Scientist: The target is a quercetin dioxygenase-like cupin family protein from Actinomycetes: MPEIPKLTHVVIDTVETSDIAPGIVRRGLPGGALAARAFDFAPGTTWPEPDHHATDELIYVAEGELLDNGQTFPAGSFLHYHPGSVHQPGTRTGTRILVFSLPHPTPAT

The starting design is a 90-residue minibinder: MLFDYFSREEIKEFLELAEKALKGEDNYFAYRKIKKKSAEALLIEKENKDLAFLYGFVTFLQDVFDSQGNKEEAIKIVKEYYNYFKKKLQ

Co-folded model of the target and the binder:
Amino acid sequence: MPEIPKLTHVVIDTVETSDIAPGIVRRGLPGGALAARAFDFAPGTTWPEPDHHATDELIYVAEGELLDNGQTFPAGSFLHYHPGSVHQPGTRTGTRILVFSLPHPTPAT
Amino acid sequence: MLFDYFSREEIKEFLELAEKALKGEDNYFAYRKIKKKSAEALLIEKENKDLAFLYGFVTFLQDVFDSQGNKEEAIKIVKEYYNYFKKKLQ
């Protein structure tokens, strides 16, 4: 059998969790050069403080609904937060979101 | 210049947070002030290398450091950022 192509596969539910705030669980996902992560929000939770972004951030609402900036985004929503965005996402009913960001520069070669 | 936007004390305090992260002591939201300030500064002066590196360091610690499959490589990257800014303080 030939070698499997260079691939990393995880089942998100099996990825190690971090409780980053009451009702908010983070999972770091394999993304290579990209920052990829999943967040699970329990019902009635909100990001603790406004989050400030200098670069693009992409969000996919995988489950439930995301409440952000006075709008409600159902499961299946794809969101592009442009550079300079400030947002404080939450949920009424619980949500899972997948979040992706561009690579960050480093001082080393 | 980095110090047009940040005091030396602010950078020193952030480097102490990075030291805690290297010891495994991390708080996801501990970076919030430096993240906000570096993001705002970088949007004003988009081609400032020091601001880009600072925002990159903050976001690496917050979003990437604990999800790197190769922990030794992740530590090396944090140390490279740390040493860069440590030099800036001298």

Where does it sit?

Colleague: Across target strands carrying I20, R26, R37 and D51 to H53, and loops including W47 to P50 and H104 to P107. All structures and binding effects here are computed from models, not measured.

Scientist: Binder F29, in helix 2, packs against target I20, W47 and P48. What does F29L do?

Colleague: The modelled interaction gets weaker. Leucine keeps only I20, probably lacking the ring's reach.

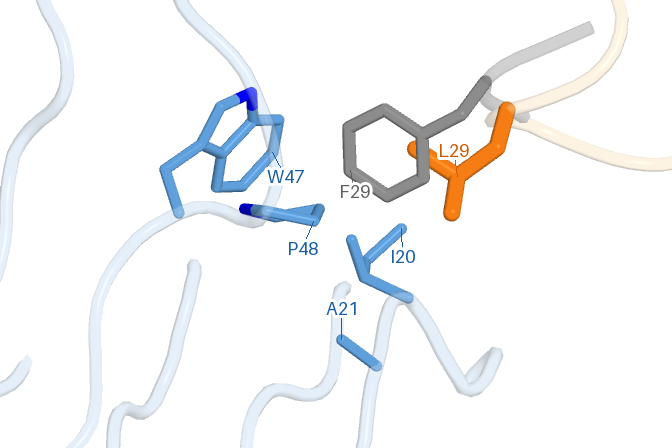
F29L beside target I20, W47 and P48, with the old side chain gray, the new one orange and target residues blue. Dashes in these pictures mark polar contacts in a single prediction; only those that persist from model to model count as bonds in the text.

Scientist: What about K36L with E80F? The lysine rests on target H52, while the glutamate, in helix 4, grazes P107 and A108.

Colleague: That variant is computed to be strongly unfavorable. It yields no reliable pose, so the cause is unclear.

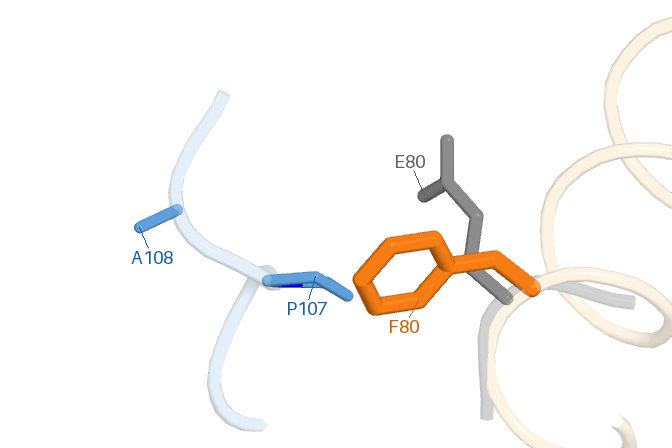
E80F with target P107 and A108.

Scientist: And F29Y with K36E, at the positions facing target I20, W47, P48 and H52?

Colleague: They are expected to reduce affinity. Glutamate still meets H52, but tyrosine retains only P48. Its hydroxyl may suit that nonpolar patch poorly, though the charge reversal could also matter.

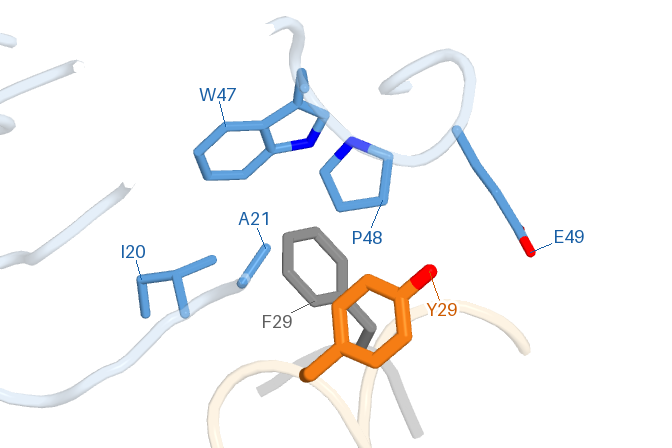
F29Y with target I20, W47, P48 and E49.

Scientist: Binder D63, in helix 3, salt-bridges target R37 and hydrogen-bonds through its backbone to R26. How does D63Y fare?

Colleague: It weakens the modelled interaction. The ring lies against target R26, R37 and F39, while binder Y28 loses R26 and F39. Tyrosine apparently crowds a neighbor and forfeits the charge pairing.

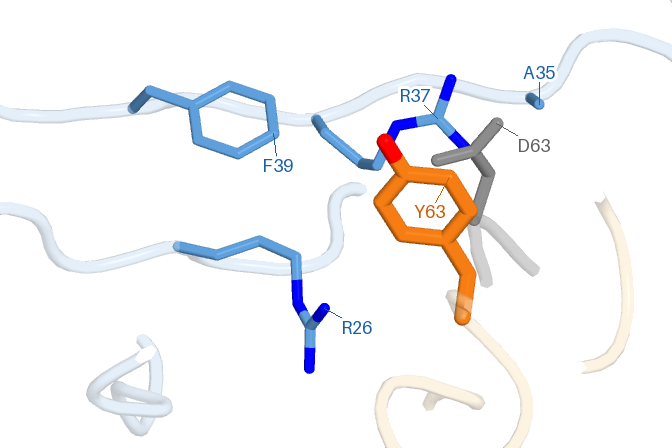
D63Y with target R26, R37 and F39.

Scientist: Next come Y81W and Y84S. Both binder tyrosines touch target P107; Y81 also contacts T106 and hydrogen-bonds to the P105 backbone.

Colleague: The pair is computed to be unfavorable. Tryptophan touches P105 and P107 without that bond, and serine hardly reaches P107. Either loss could be responsible.

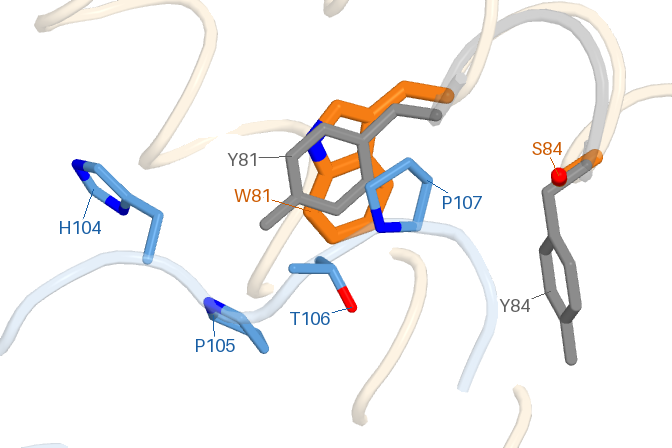
Y81W and Y84S with target H104 to P107.

Scientist: Binder R32, in helix 2, forms a salt bridge with target E49. What happens with R32Q?

Colleague: The modelled interaction gets stronger, making this the current lead. Glutamine still leans on E49 and adds a hydrogen bond to target D51, which seems to outweigh the lost bridge.

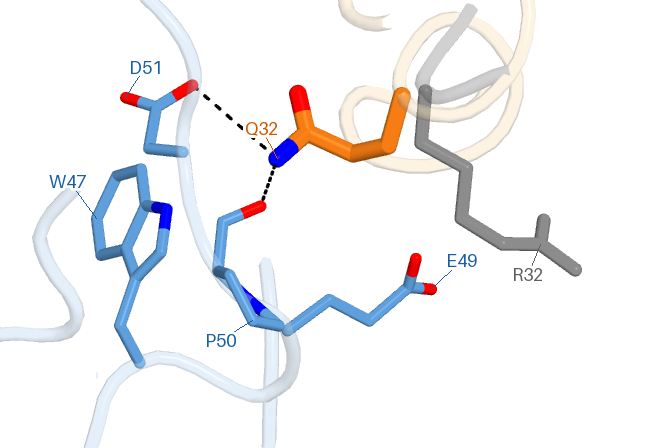
R32Q with target E49 and D51.

Scientist: Suppose Q32R reverses that, alongside V64G in helix 3, where valine contacts target A35.

Colleague: This is expected to enhance affinity and becomes the current lead. Arginine regains its E49 bridge, and glycine only brushes A35. Binder T59 and F60 now engage target H104, though Y55 leaves it, and D63 adds a bridge to R26. Only V64G differs from the start, so it earns the credit, perhaps by letting the helix settle closer.

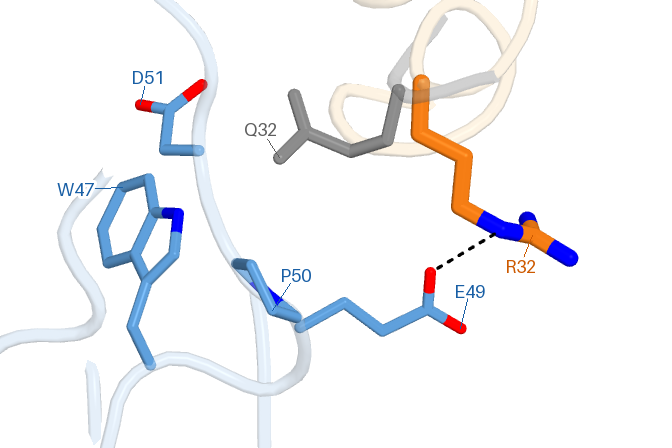
Q32R with target E49 and D51.

Scientist: How about F29V with Y55M? F29 covers the target's W47 patch; Y55, in helix 3, contacts H53 and A54 and bonds to the A54 backbone.

Colleague: Modelled binding gets weaker. Valine merely skims target D19 and I20, and methionine meets H52 without the hydrogen bond. Losing either ring could explain it.

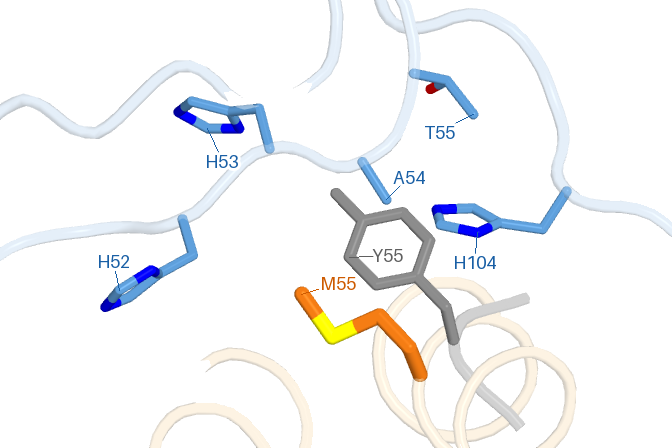
Y55M with target H52, H53 and A54.

Scientist: In the current lead, binder S67 hydrogen-bonds to the backbone of target L29, G31, G32 and A36, and touches A35. What does S67G do?

Colleague: It is expected to reduce affinity sharply. That network disappears, leaving faint contact with target G28. Serine's small hydroxyl probably anchors the loop, and glycine may also loosen the helix.

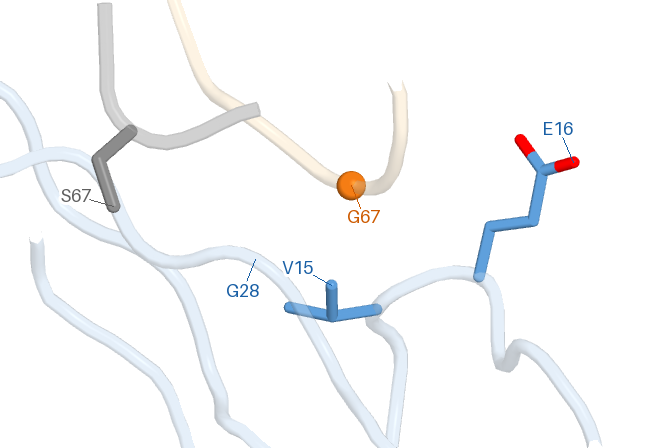
S67G with target V15, E16 and G28, the old binder overlaid on the new pose.

Scientist: Take F29H with Y81L, replacing the rings against target I20, W47 and P48, and P105 to P107.

Colleague: The modelled interaction gets much weaker. Histidine hydrogen-bonds to target E49 but abandons I20 and W47; leucine keeps only P107. Both patches probably lose useful packing.

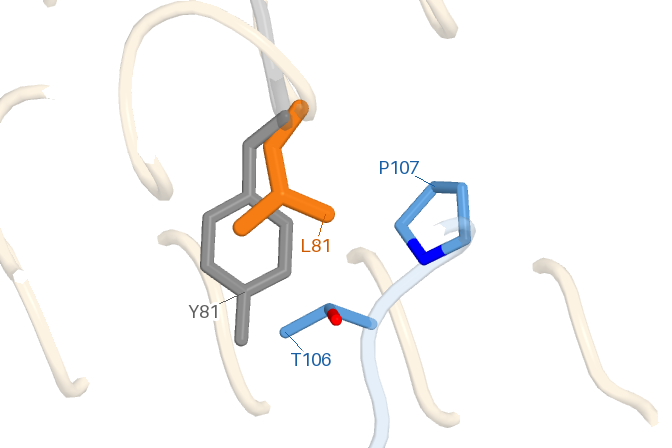
Y81L with target T106 and P107, the old binder overlaid on the new pose.

Scientist: And F53Y with D63S? Binder F53, in helix 3, lies along target P105 to P107, while D63 bridges R26 and R37.

Colleague: Together they are computed to be highly unfavorable. Tyrosine preserves the ring's contacts, whereas serine scarcely reaches R37. The missing charge is the likelier cause, consistent with D63Y, but this pair doesn't isolate it.

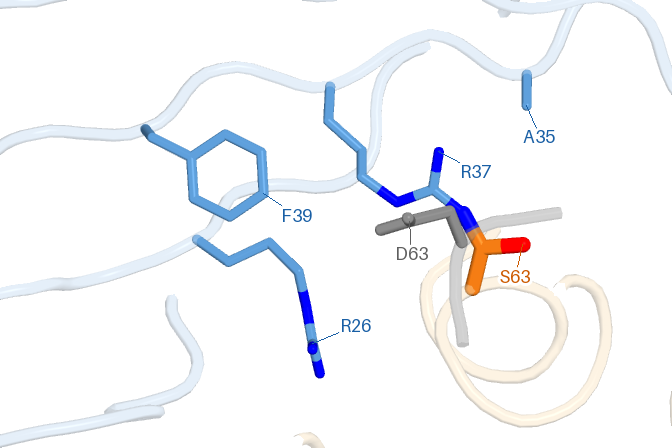
D63S with target R26 and R37.

Scientist: Binder G64 and I77 only graze target A35 and T106, respectively. What comes of G64L with I77V?

Colleague: Expected affinity falls. Valine still grazes T106, leucine finds no stable partner, and binder S67 loses its bond to target L29. Bulk at position 64 may be unwelcome, although I77V could contribute.

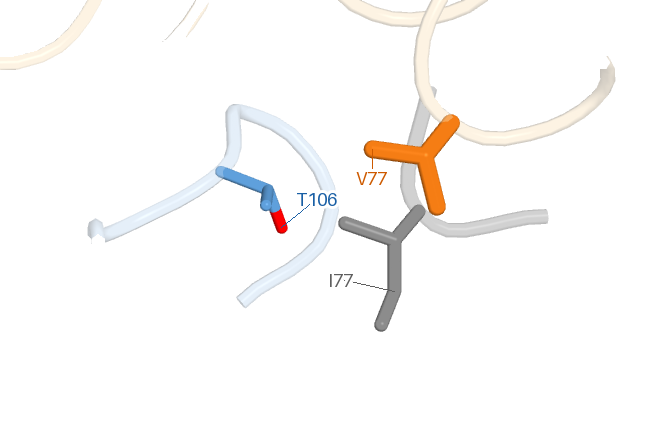
I77V with target T106.

Scientist: Then K35H with L42Y, both in helix 2? The lysine salt-bridges target D51, and the leucine brushes A54.

Colleague: Modelled binding weakens considerably. Neither replacement makes more than glancing contact, and binder Y28 and F29 lose some packing. Mostly neutral histidine probably cannot replace lysine's charge, though tyrosine's bulk may share the blame.

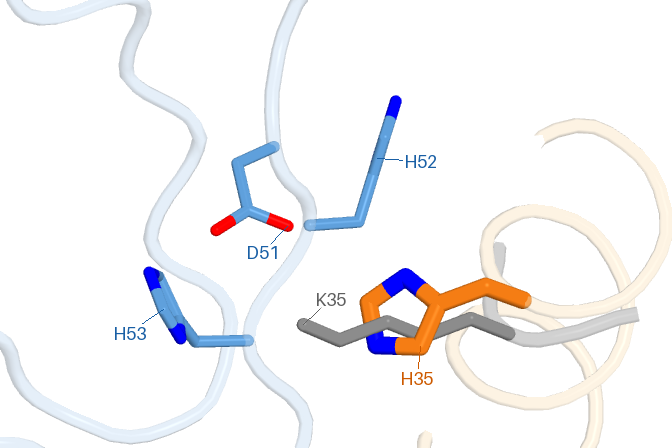
K35H with target D51, H52 and H53.

Scientist: What about R32Q with E40L? Binder R32 bridges target E49, and E40 sits at the edge of H52.

Colleague: The variant is computed to be favorable and becomes the current lead. Glutamine again bonds to target D51, though binder F60 leaves H104. Leucine only skims H52. R32Q helped alone earlier; E40L's contribution is unknown.

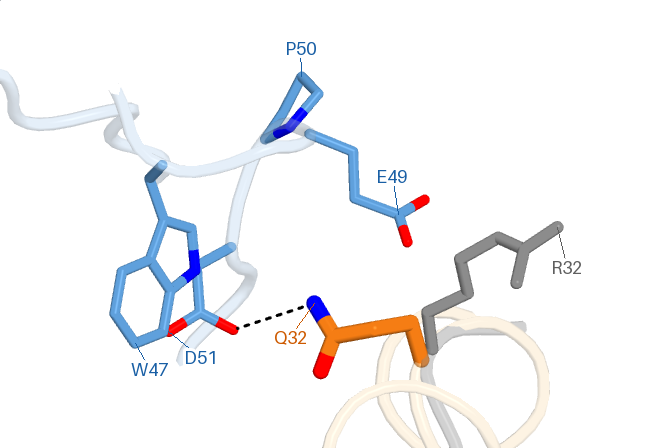
R32Q with target E49 and D51.

Scientist: Binder D66 bridges target R26, and Y84 rests on P107. How do D66E and Y84F fare?

Colleague: They are expected to reduce affinity. Both contacts survive, so the contacts don't explain the decline.

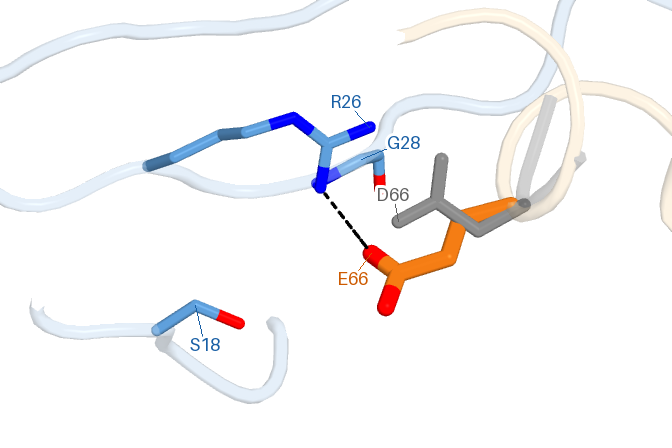
D66E with target S18, R26 and G28.

Scientist: And L43I with E80D? Binder L43 touches target G84, while E80 brushes T106 and P107.

Colleague: The modelled interaction is essentially unchanged, so the current lead stays. Isoleucine adds target P83, and aspartate grazes P107 and A108. These edge positions seem to tolerate similar side chains.

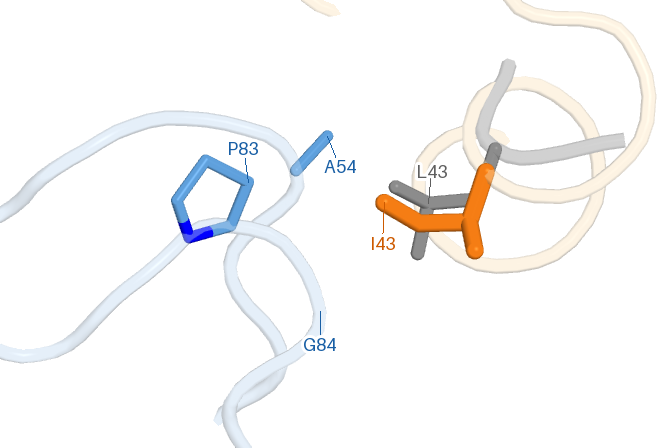
L43I with target A54, P83 and G84.

Scientist: Which design is best overall?

Colleague: The one carrying R32Q, E40L and V64G, predicted to bind far more strongly than the start, with a confidently modelled interface: MLFDYFSREEIKEFLELAEKALKGEDNYFAYQKIKKKSALALLIEKENKDLAFLYGFVTFLQDGFDSQGNKEEAIKIVKEYYNYFKKKLQ

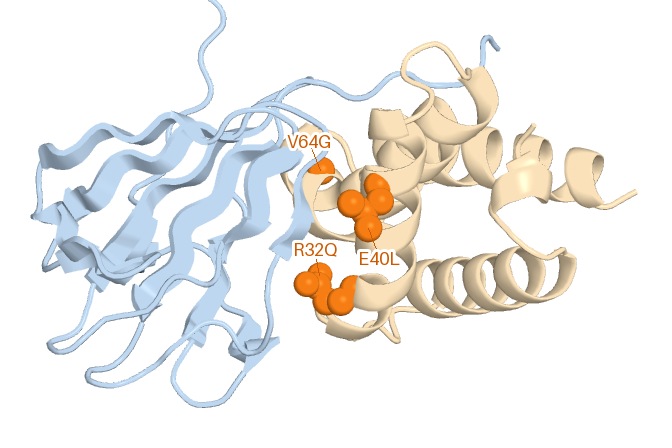
The final complex, with the target pale blue, the binder pale orange and side chains differing from the start as orange spheres.

Scientist: So what does this target want from a binder?

Colleague: The predictions favor aromatic rings on its nonpolar patches: binder Y28 and F29 around target I20 and W47, and F53, Y81 and Y84 along P105 to P107. They favor acidic binder D63 and D66 facing the target's arginines, with K35 and Q32 addressing its D51. Binder S67, Y55 and Y81 supply hydrogen bonds to the target backbone, and glycine is favored at position 64, close to target A35.

They argue against replacing binder F29, neutralizing D63 or removing S67's hydroxyl. Paired mutations also suggest, less firmly, avoiding bulk at position 64 and the loss of K35's charge or the tyrosines at 55 and 81.